User: The target is a pentapeptide repeat-containing protein from Roseobacteraceae: MVTPHGAVSQEQGDPDQLRMLGQCKGCLFEEIDLSERRMTGIDVRETTFRNVDFTNAGLGISIFDNAVLENVSFNGADLSGASFSDAQLTNVTFEGADLRAAVFEGVRLVGTDLQAGILCNTQMPDDMMDNSDCN

The starting design is an 82-residue minibinder: NELKKVKRKIFYLENLLKISKEFYEKYEKELEELGEDDEEEKEETKLNMFNSYLAIKESKKQLKKTRELRKVVEKEEEEENQ

Predicted complex (target, then binder):
């Protein structure tokens, strides 16, 4: 669907679908509280998250490849083994997040600090490994 | 260089496989501990366990593919050094 201003509209994703099916590719989630949810290995590649709370969520081994994240909290979340390849992260927080073995290859970061998370065997946007927290 | 990149990818995949197995085992244990009246929690745990299984399967597939690529790159380097 194309709006009168030429923008492509995405359909709002169903949070219950994500919880019950573990996937939503190319979806849009706005103004949603998903804090403390255990969503291990979800596949949300190409999905847009805007003003979404993942605080303390269990998201290990999840796939956020090519996702667009704006104003999202992953504070305290388990993102071990998660992939954000080629994602776009704007105003995303990672305070105390577990980023062990996470992949940020090709990620664009705006107002986002990965160093706030636990970094071990983490692939950084510049194709460098970060092992600063491996103990 | 190409060999360094391939080795780095293998290292990432080995860690991903390890983590995926840890999640699978965690949820397998949790499922065994859930009681008869925990139906919704059982469904959630089964989904998380299934997603962990898929990650294990995909990681193994990518490791096999990437290890074969390493062999090709290593052979090319040996031929260049002769």
């Amino acid at each position: 669907m194309v709006t009168p201003h030429g923008a492509v509209s995405q359909e709002q994703g169903d949070p219950d679908q994500l919880r019950m099916l573990g996937q939503c590719k190319g979806c849009l989630f706005e103004e949603i509280d998903l804090s403390e949810r255990r969503m291990t290995g979800i596949d949300v590649r190409e999905t847009t998250f805007r003003n979404v709370d993942f605080t303390n969520a269990g998201l290990g081994i999840s796939i956020f490849d090519n996702a667009v994240l704006e104003n999202v909290s992953f504070n305290g979340a388990d993102l071990s083994g998660a992939s954000f390849s080629d994602a776009q992260l704007t105003n995303v927080t990672f305070e105390g997040a577990d980023l062990r073995a996470a992949v940020f290859e090709g990620v664009r970061l705006v107002g986002t600090d990965l160093q706030a998370g636990i970094l071990c065997n983490t692939q950084m946007p510049d194709d460098m490994m970060d092992n600063s927290d491996c103990n | 260089n190409e060999l360094k990149k391939v080795k780095r990818k293998i290292f990432y995949l080995e860690n991903l496989l390890k983590i995926s197995k840890e999640f699978y085992e965690k949820y397998e244990k949790e499922l065994e501990e859930l009681g008869e009246d925990d139906e919704e929690e059982k469904e959630e745990t089964k989904l998380n366990m299934f997603n962990s299984y898929l990650a294990i399967k995909e990681s193994k597939k990518q490791l096999k593919k990437t290890r074969e690529l390493r062999k090709v790159v290593e052979k090319e380097e040996e031929e260049e050094n002769q």

Where do they meet?

Expert: Two binder helices lie across a surface made mostly of loops. The first runs from the target's Asp127 and Met129, past Val103, Ser80 and Ile61, to Thr40 and Arg38. The second meets target residues 19 to 21, Thr40 and Gly41. All structures and binding outcomes here are computed, not measured.

User: Each step changes the parent, the best binder so far. Suppose we swap in p.Lys65Glu. Is that an upgrade?

Expert: No, the prediction is more of a wash. Neither side chain at this second-helix position keeps contact with the target, which probably explains why reversing the charge matters little. The parent stays.

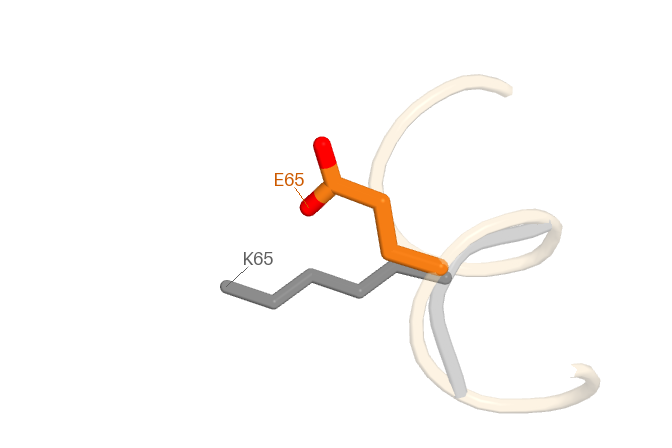
The p.Lys65Glu site, with the old side chain gray and the new one orange; target residues, blue in these close-ups, are too distant to appear. These views use one predicted model apiece and draw its polar contacts as dashes; some don't hold up in repeat predictions, and the text doesn't count them.

User: Describe how p.Tyr12Phe binds compared with the parent.

Expert: It is predicted to bind about as well. Tyr12, in the first helix, rests against the target's Val103. Without the hydroxyl, the ring has no lasting contact, so that interaction seems dispensable here. Tyr12 stays.

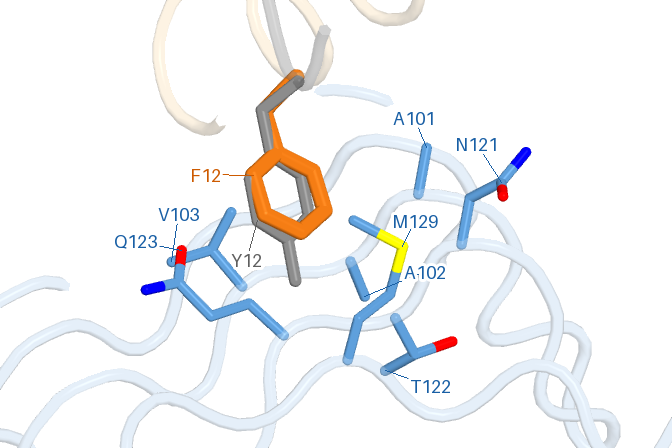
The p.Tyr12Phe change, with target Val103, Asn121 and Gln123.

User: Is binding lost, preserved or gained with p.Ile19Tyr?

Expert: It is gained in the prediction, making this the new parent. Ile19, midway along the first helix, meets only target Ser80, whereas tyrosine also reaches Ala101. A broad ring plausibly covers these small residues better.

Nearby contacts shift too. The binder's Tyr12 picks up Ser83, Asn15 picks up Ala101, and Arg8 hydrogen-bonds to Gln123, while Arg8 leaves Met129 and Leu16 leaves Gly81.

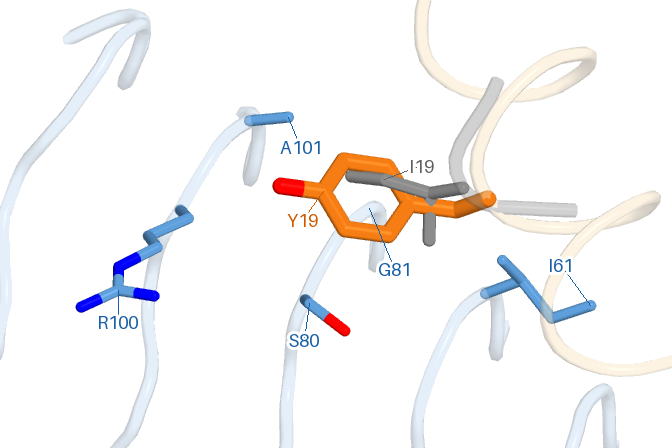
The p.Ile19Tyr change, with target Ser80, Arg100 and Ala101.

User: Imagine a version differing from the parent only by p.Arg8Met + p.Tyr27Phe + p.Leu47Phe. How does its affinity compare?

Expert: Predicted affinity is roughly unchanged. Met8 retains the hydrogen bond to target Gln123 and also lies against Asp127 and Met129. Phe27 still touches Thr40 but lacks the hydroxyl that bonded to it. In the second helix, Phe47 extends leucine's Met20 contact across target residues 19 to 22. Gains and losses may cancel, and none of the changes is kept.

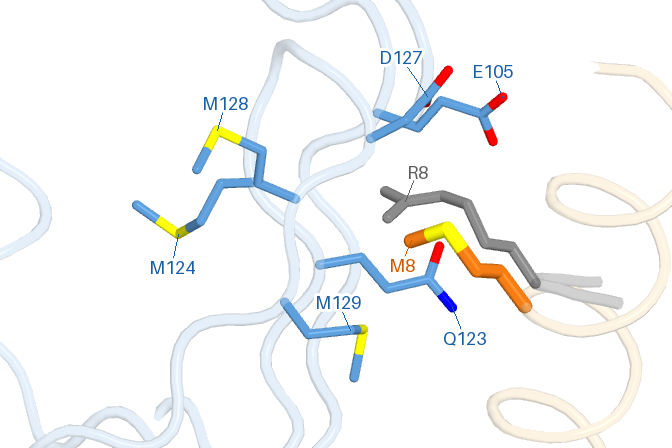
The p.Arg8Met change, with target Gln123, Asp127 and Met129.

User: Categorise p.Lys4Gly + p.Tyr19Leu + p.Glu44Asp: affinity-enhancing, reducing or neutral?

Expert: Neutral, as modelled. Gly4 gives up a faint contact with target Asp127, and Leu19 keeps Ser80 but loses Ala101. Asp44 turns a glancing approach to Arg38 into a salt bridge. That could offset losing the ring, or leucine may simply serve adequately at 19. The parent stays.

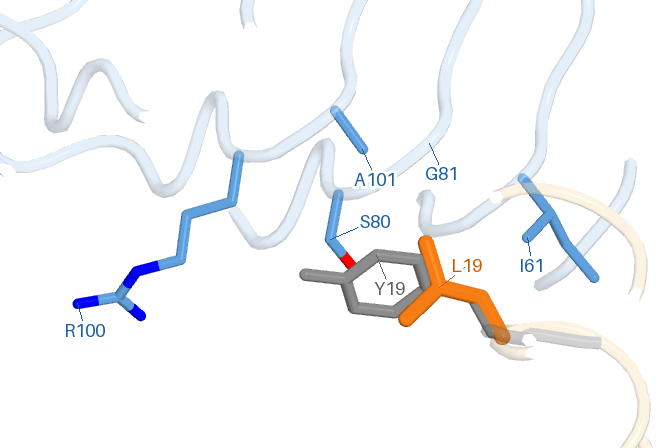
The p.Tyr19Leu change, with target Ser80 and Ala101.

User: Where does p.Leu47Ile + p.Phe50Arg + p.Lys65Glu stand relative to the parent?

Expert: Ahead in predicted binding, so all three changes carry forward. Phe50 has no stable contact, but Arg50 hydrogen-bonds to the backbone of target Met20 and Leu21. Its long side chain ends in donors well suited to exposed carbonyls. Ile47 only grazes Arg19 and Met20, where leucine sat against Met20, and Glu65 remains out of contact. Arg50 is the likeliest contributor, though it is never tried alone.

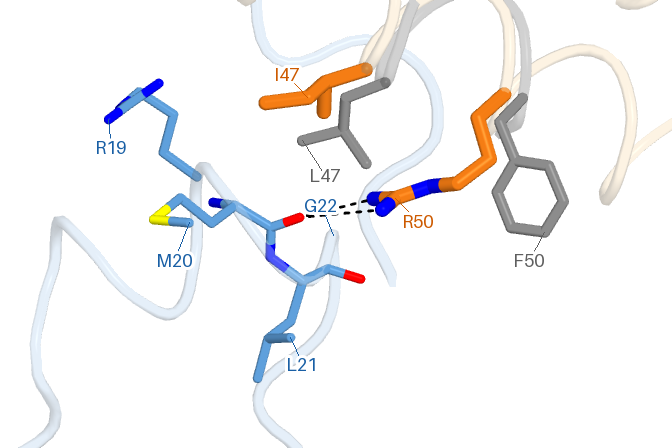
The p.Leu47Ile + p.Phe50Arg changes, with target Arg19, Met20 and Leu21.

User: Would swapping in p.Arg8Leu be an upgrade?

Expert: No, the models make it about even. In this parent, Arg8 forms a salt bridge with target Glu105, bonds to Gln123 and touches Asp127. Leucine trades the polar interactions for packing against Gln123, Asp127 and Met129. As with methionine earlier, a sizeable nonpolar side chain seems able to replace the charge. Arg8 stays.

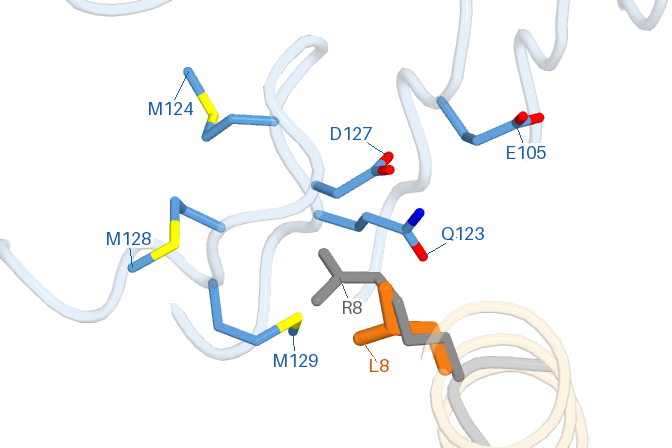
The p.Arg8Leu change, with target Glu105, Gln123, Asp127 and Met129.

User: How does p.Leu16Tyr bind compared with the parent?

Expert: More weakly, according to the prediction. Leu16 in the first helix rests on target Ile61. Tyrosine keeps that contact and adds a hydrogen bond to Ile61's backbone, so the contacts don't explain the decline. Accommodating a larger, more polar group may cost more than the bond returns. Leu16 stays.

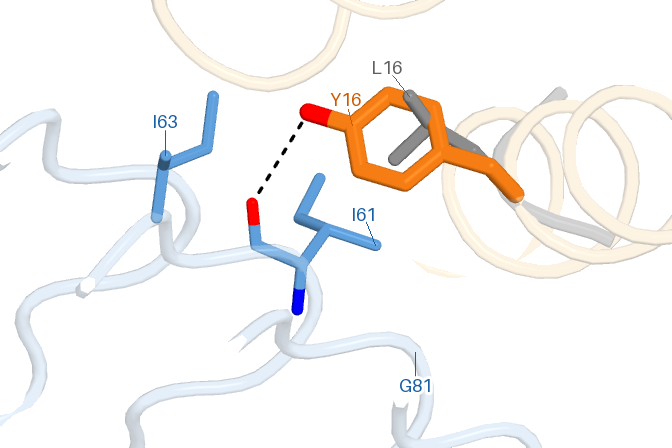
The p.Leu16Tyr change, with target Ile61, Ile63 and Gly81.

User: Is binding lost, preserved or gained with p.Arg8Ala + p.Leu16Ile + p.Glu30Asp?

Expert: Predicted binding declines sharply. Ala8 loses all of arginine's contacts, and Ile16 meets target Gly81 instead of Ile61. Asp30 preserves the salt bridge to Arg38, but the binder's Arg50 loses its bond to Met20. With several patches weakened together, no single change can take the blame. The set is dropped.

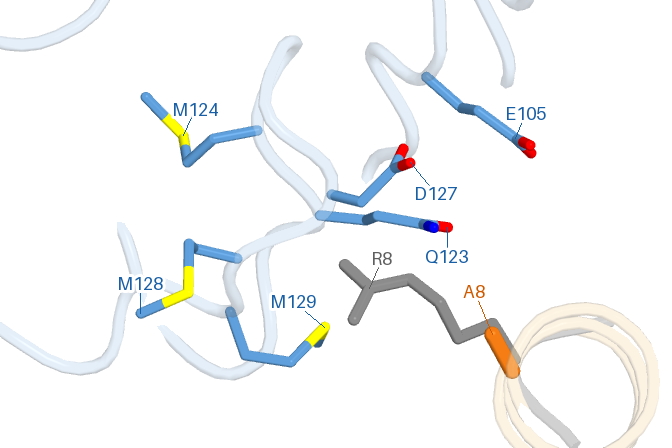
The p.Arg8Ala change, with target Glu105, Gln123 and Asp127.

User: Imagine only p.Ile47Tyr differs from the parent. How does affinity compare?

Expert: The computed affinity is lower. Tyrosine sits more fully against target Met20 and Leu21 than isoleucine does, but the binder's Arg50 loses its bonds to both. The ring probably competes with arginine for that spot. This would fit Phe47 being tolerated earlier, before Arg50 was present. Ile47 stays.

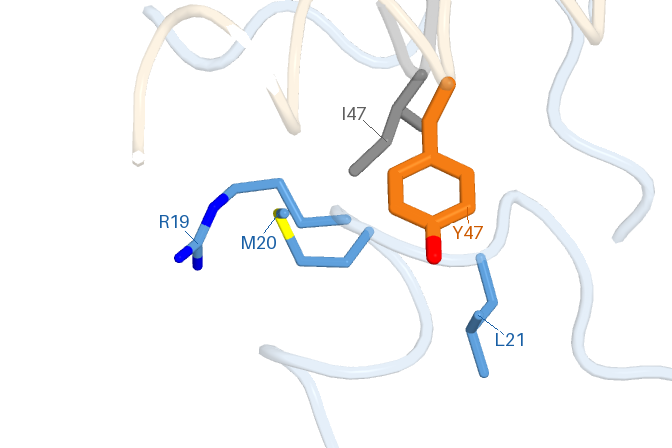
The p.Ile47Tyr change, with target Arg19, Met20 and Leu21.

User: How would you categorise p.Ala55Val?

Expert: As affinity-neutral in the models. Ala55 in the second helix just brushes target Ile61, and valine makes fuller contact. The extra nonpolar bulk fits but seems to add too little to matter, so Ala55 stays.

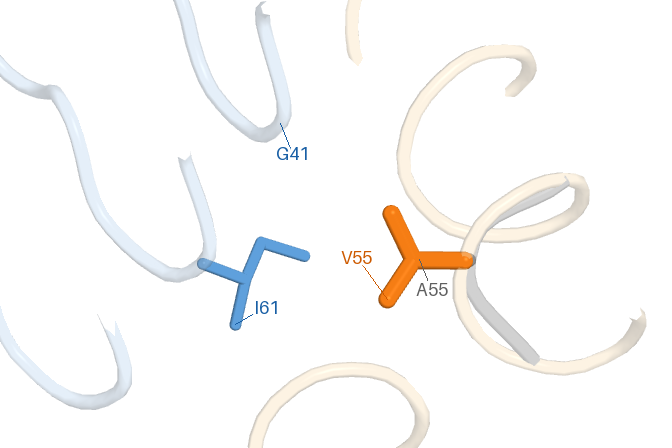
The p.Ala55Val change, with target Gly41 and Ile61.

User: Where does p.Lys26Met stand against the parent?

Expert: Level in predicted binding. Lys26 in the first helix puts a positive charge near target Arg38. Methionine removes that pairing and only skims Arg38, while the binder's Asn48 loses a hydrogen bond to Thr40. Either the repulsion is mild or the effects offset each other. Lys26 stays.

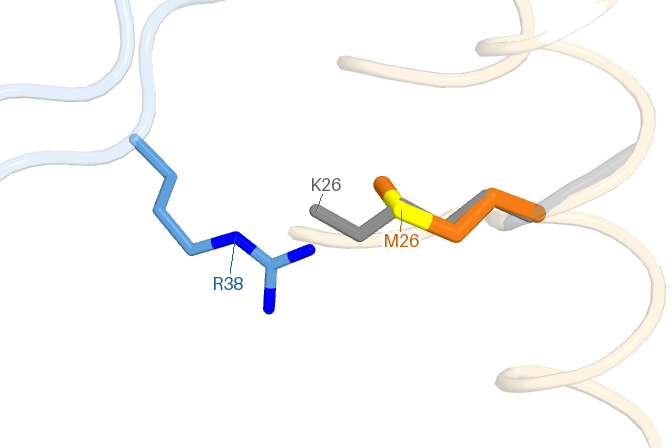
The p.Lys26Met change, with target Arg38.

User: Suppose we swap in p.Asn48Pro. Is that an upgrade?

Expert: No, it is predicted to be a wash. Asn48 hydrogen-bonds to target Thr40 and to the backbone of both Arg38 and Thr40. Proline retains only packing against Arg38, and it usually strains a helix. A new salt bridge from binder Glu44 to target Arg19 may compensate, but the contacts don't fully explain the tolerance. Asn48 stays.

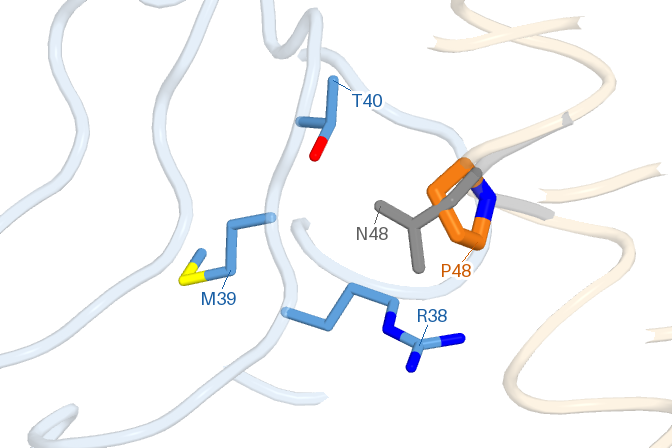
The p.Asn48Pro change, with target Arg38, Met39 and Thr40.

User: Describe how p.Arg8Tyr + p.Phe11Tyr + p.Phe23Asn binds compared with the parent.

Expert: It is expected to bind far more weakly. Tyr8 loses the bridge to target Glu105 but keeps the Gln123 bond and touches Met129. Tyr11 retains phenylalanine's contacts with Asn121 and Met129 and adds a hydrogen bond to Asn121.

Phe23 spans target Thr40, Gly60 and Ile61, whereas the small, polar Asn23 reaches only Thr40. The binder's Asn48 also loses a bond to Thr40. Uncovering that patch is a plausible cause, though not an isolated one. The parent stays.

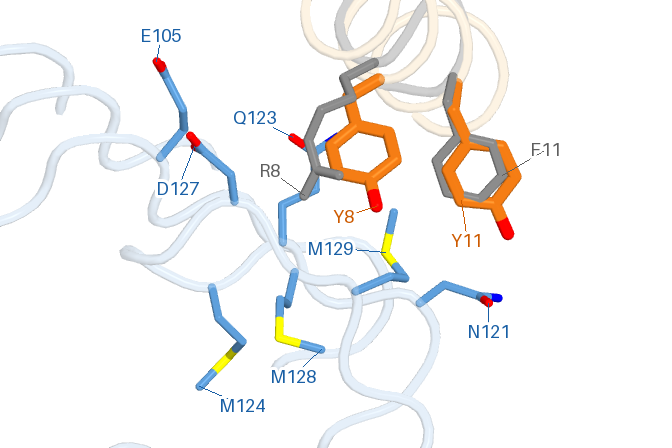
The p.Arg8Tyr + p.Phe11Tyr changes, with target Glu105, Asn121, Gln123 and Met129.

User: Is binding lost, preserved or gained with p.Arg8Gln + p.Asn15Val + p.Phe23Leu?

Expert: Much of it is lost in the prediction. Gln8 makes only faint contact with target Asp127 and Met129, and Val15 scarcely reaches Ala101, which asparagine lay against. Leu23 holds Thr40 and Ile61 but misses Gly60, where a flat ring can approach closely because glycine has no side chain. The binder's Asn48 also loses bonds to Arg38 and Thr40. The damage may be cumulative, and the set is dropped.

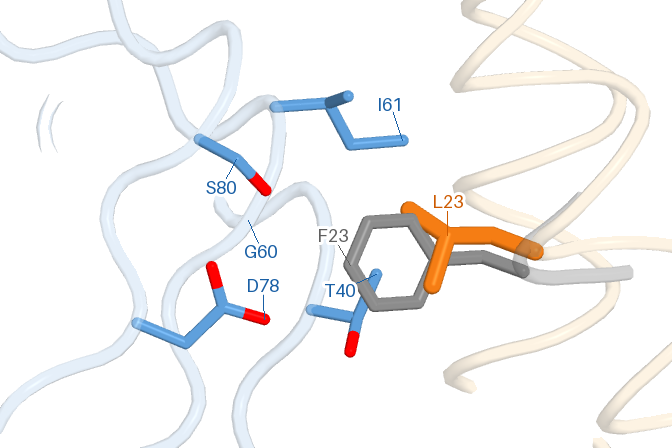
The p.Phe23Leu change, with target Thr40, Gly60 and Ile61.

User: Imagine p.Arg8Ala + p.Ser52Asn + p.Ala55Val on the parent. How does affinity compare?

Expert: Modelled affinity is far lower. Ala8 retains just a trace of contact with target Gln123. Asn52, like serine, lightly touches Thr40 and Ile61, and Val55 meets Ile61 as it did when neutral alone. Both alanine variants at 8 fare badly, which points to the emptied site, although Asn52 cannot be excluded. The parent stays.

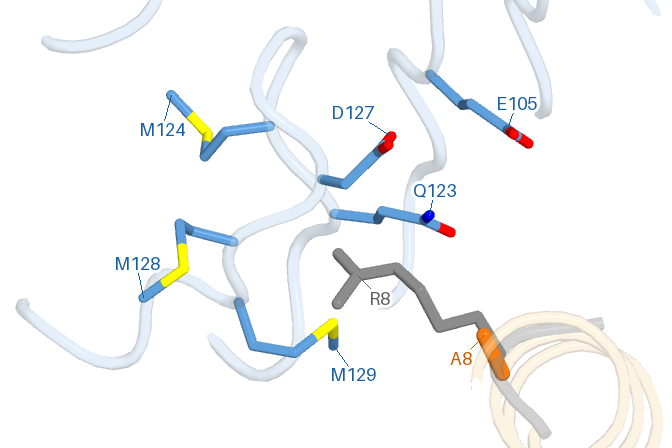
The p.Arg8Ala change, with target Glu105, Gln123, Asp127 and Met129.

User: Is p.Leu54Asn affinity-enhancing, reducing or neutral?

Expert: It is predicted to be neutral. Neither leucine nor asparagine at this second-helix position engages the target, so the change in polarity probably bypasses the interface. Leu54 stays.

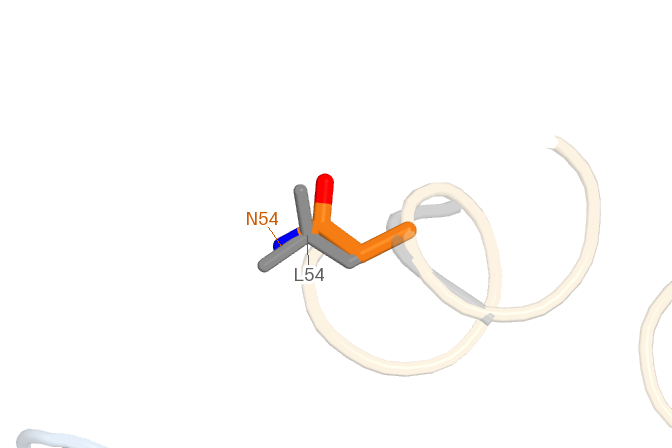
The p.Leu54Asn site, with no target residue near enough to draw.

User: Which design is best overall, and what does this target want?

Expert: The best carries p.Ile19Tyr + p.Leu47Ile + p.Phe50Arg + p.Lys65Glu. It has a confidently modelled interface and is predicted to bind far better than the start.

Its sequence is: NELKKVKRKIFYLENLLKYSKEFYEKYEKELEELGEDDEEEKEETKINMRNSYLAIKESKKQLKETRELRKVVEKEEEEENQ

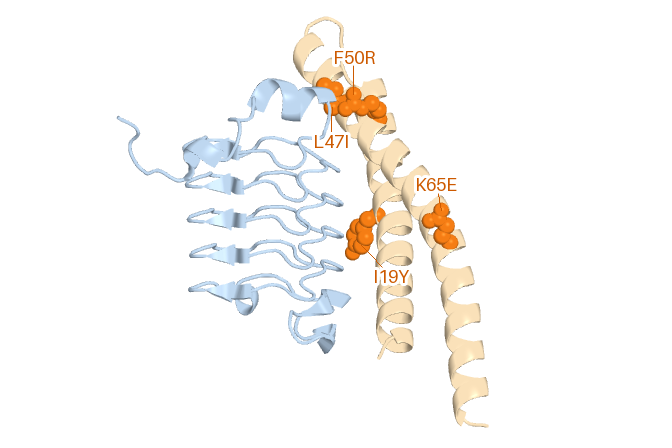
The final complex, with the target pale blue, the binder pale orange and the changed side chains as orange spheres.

On the binder's first helix, the predictions favor tyrosine over isoleucine at 19, covering target Ser80 and Ala101, and leucine over tyrosine at 16, against Ile61. They appear to favor Phe23 across Thr40, Gly60 and Ile61, and a substantial side chain at 8, either arginine for Glu105 or leucine or methionine for packing near Met129. Phe11 against Met129 and an acid at 30 facing Arg38 complete this face, though neither is tested alone.

On the second helix, they favor Arg50 reaching the backbone of target Met20 and Leu21, with a compact neighbor such as Ile47. Asn48 and Asn51 bond to the Thr40 backbone, although Asn48 proves replaceable in the models. Positions 12, 26, 54, 55 and 65 tolerate the changes tried.

Avoid tyrosine at 16, or at 47 beside Arg50. Be wary of alanine at 8 and smaller residues at 23, though that evidence comes from combined changes. An added contact brings no predicted benefit when it displaces a better one.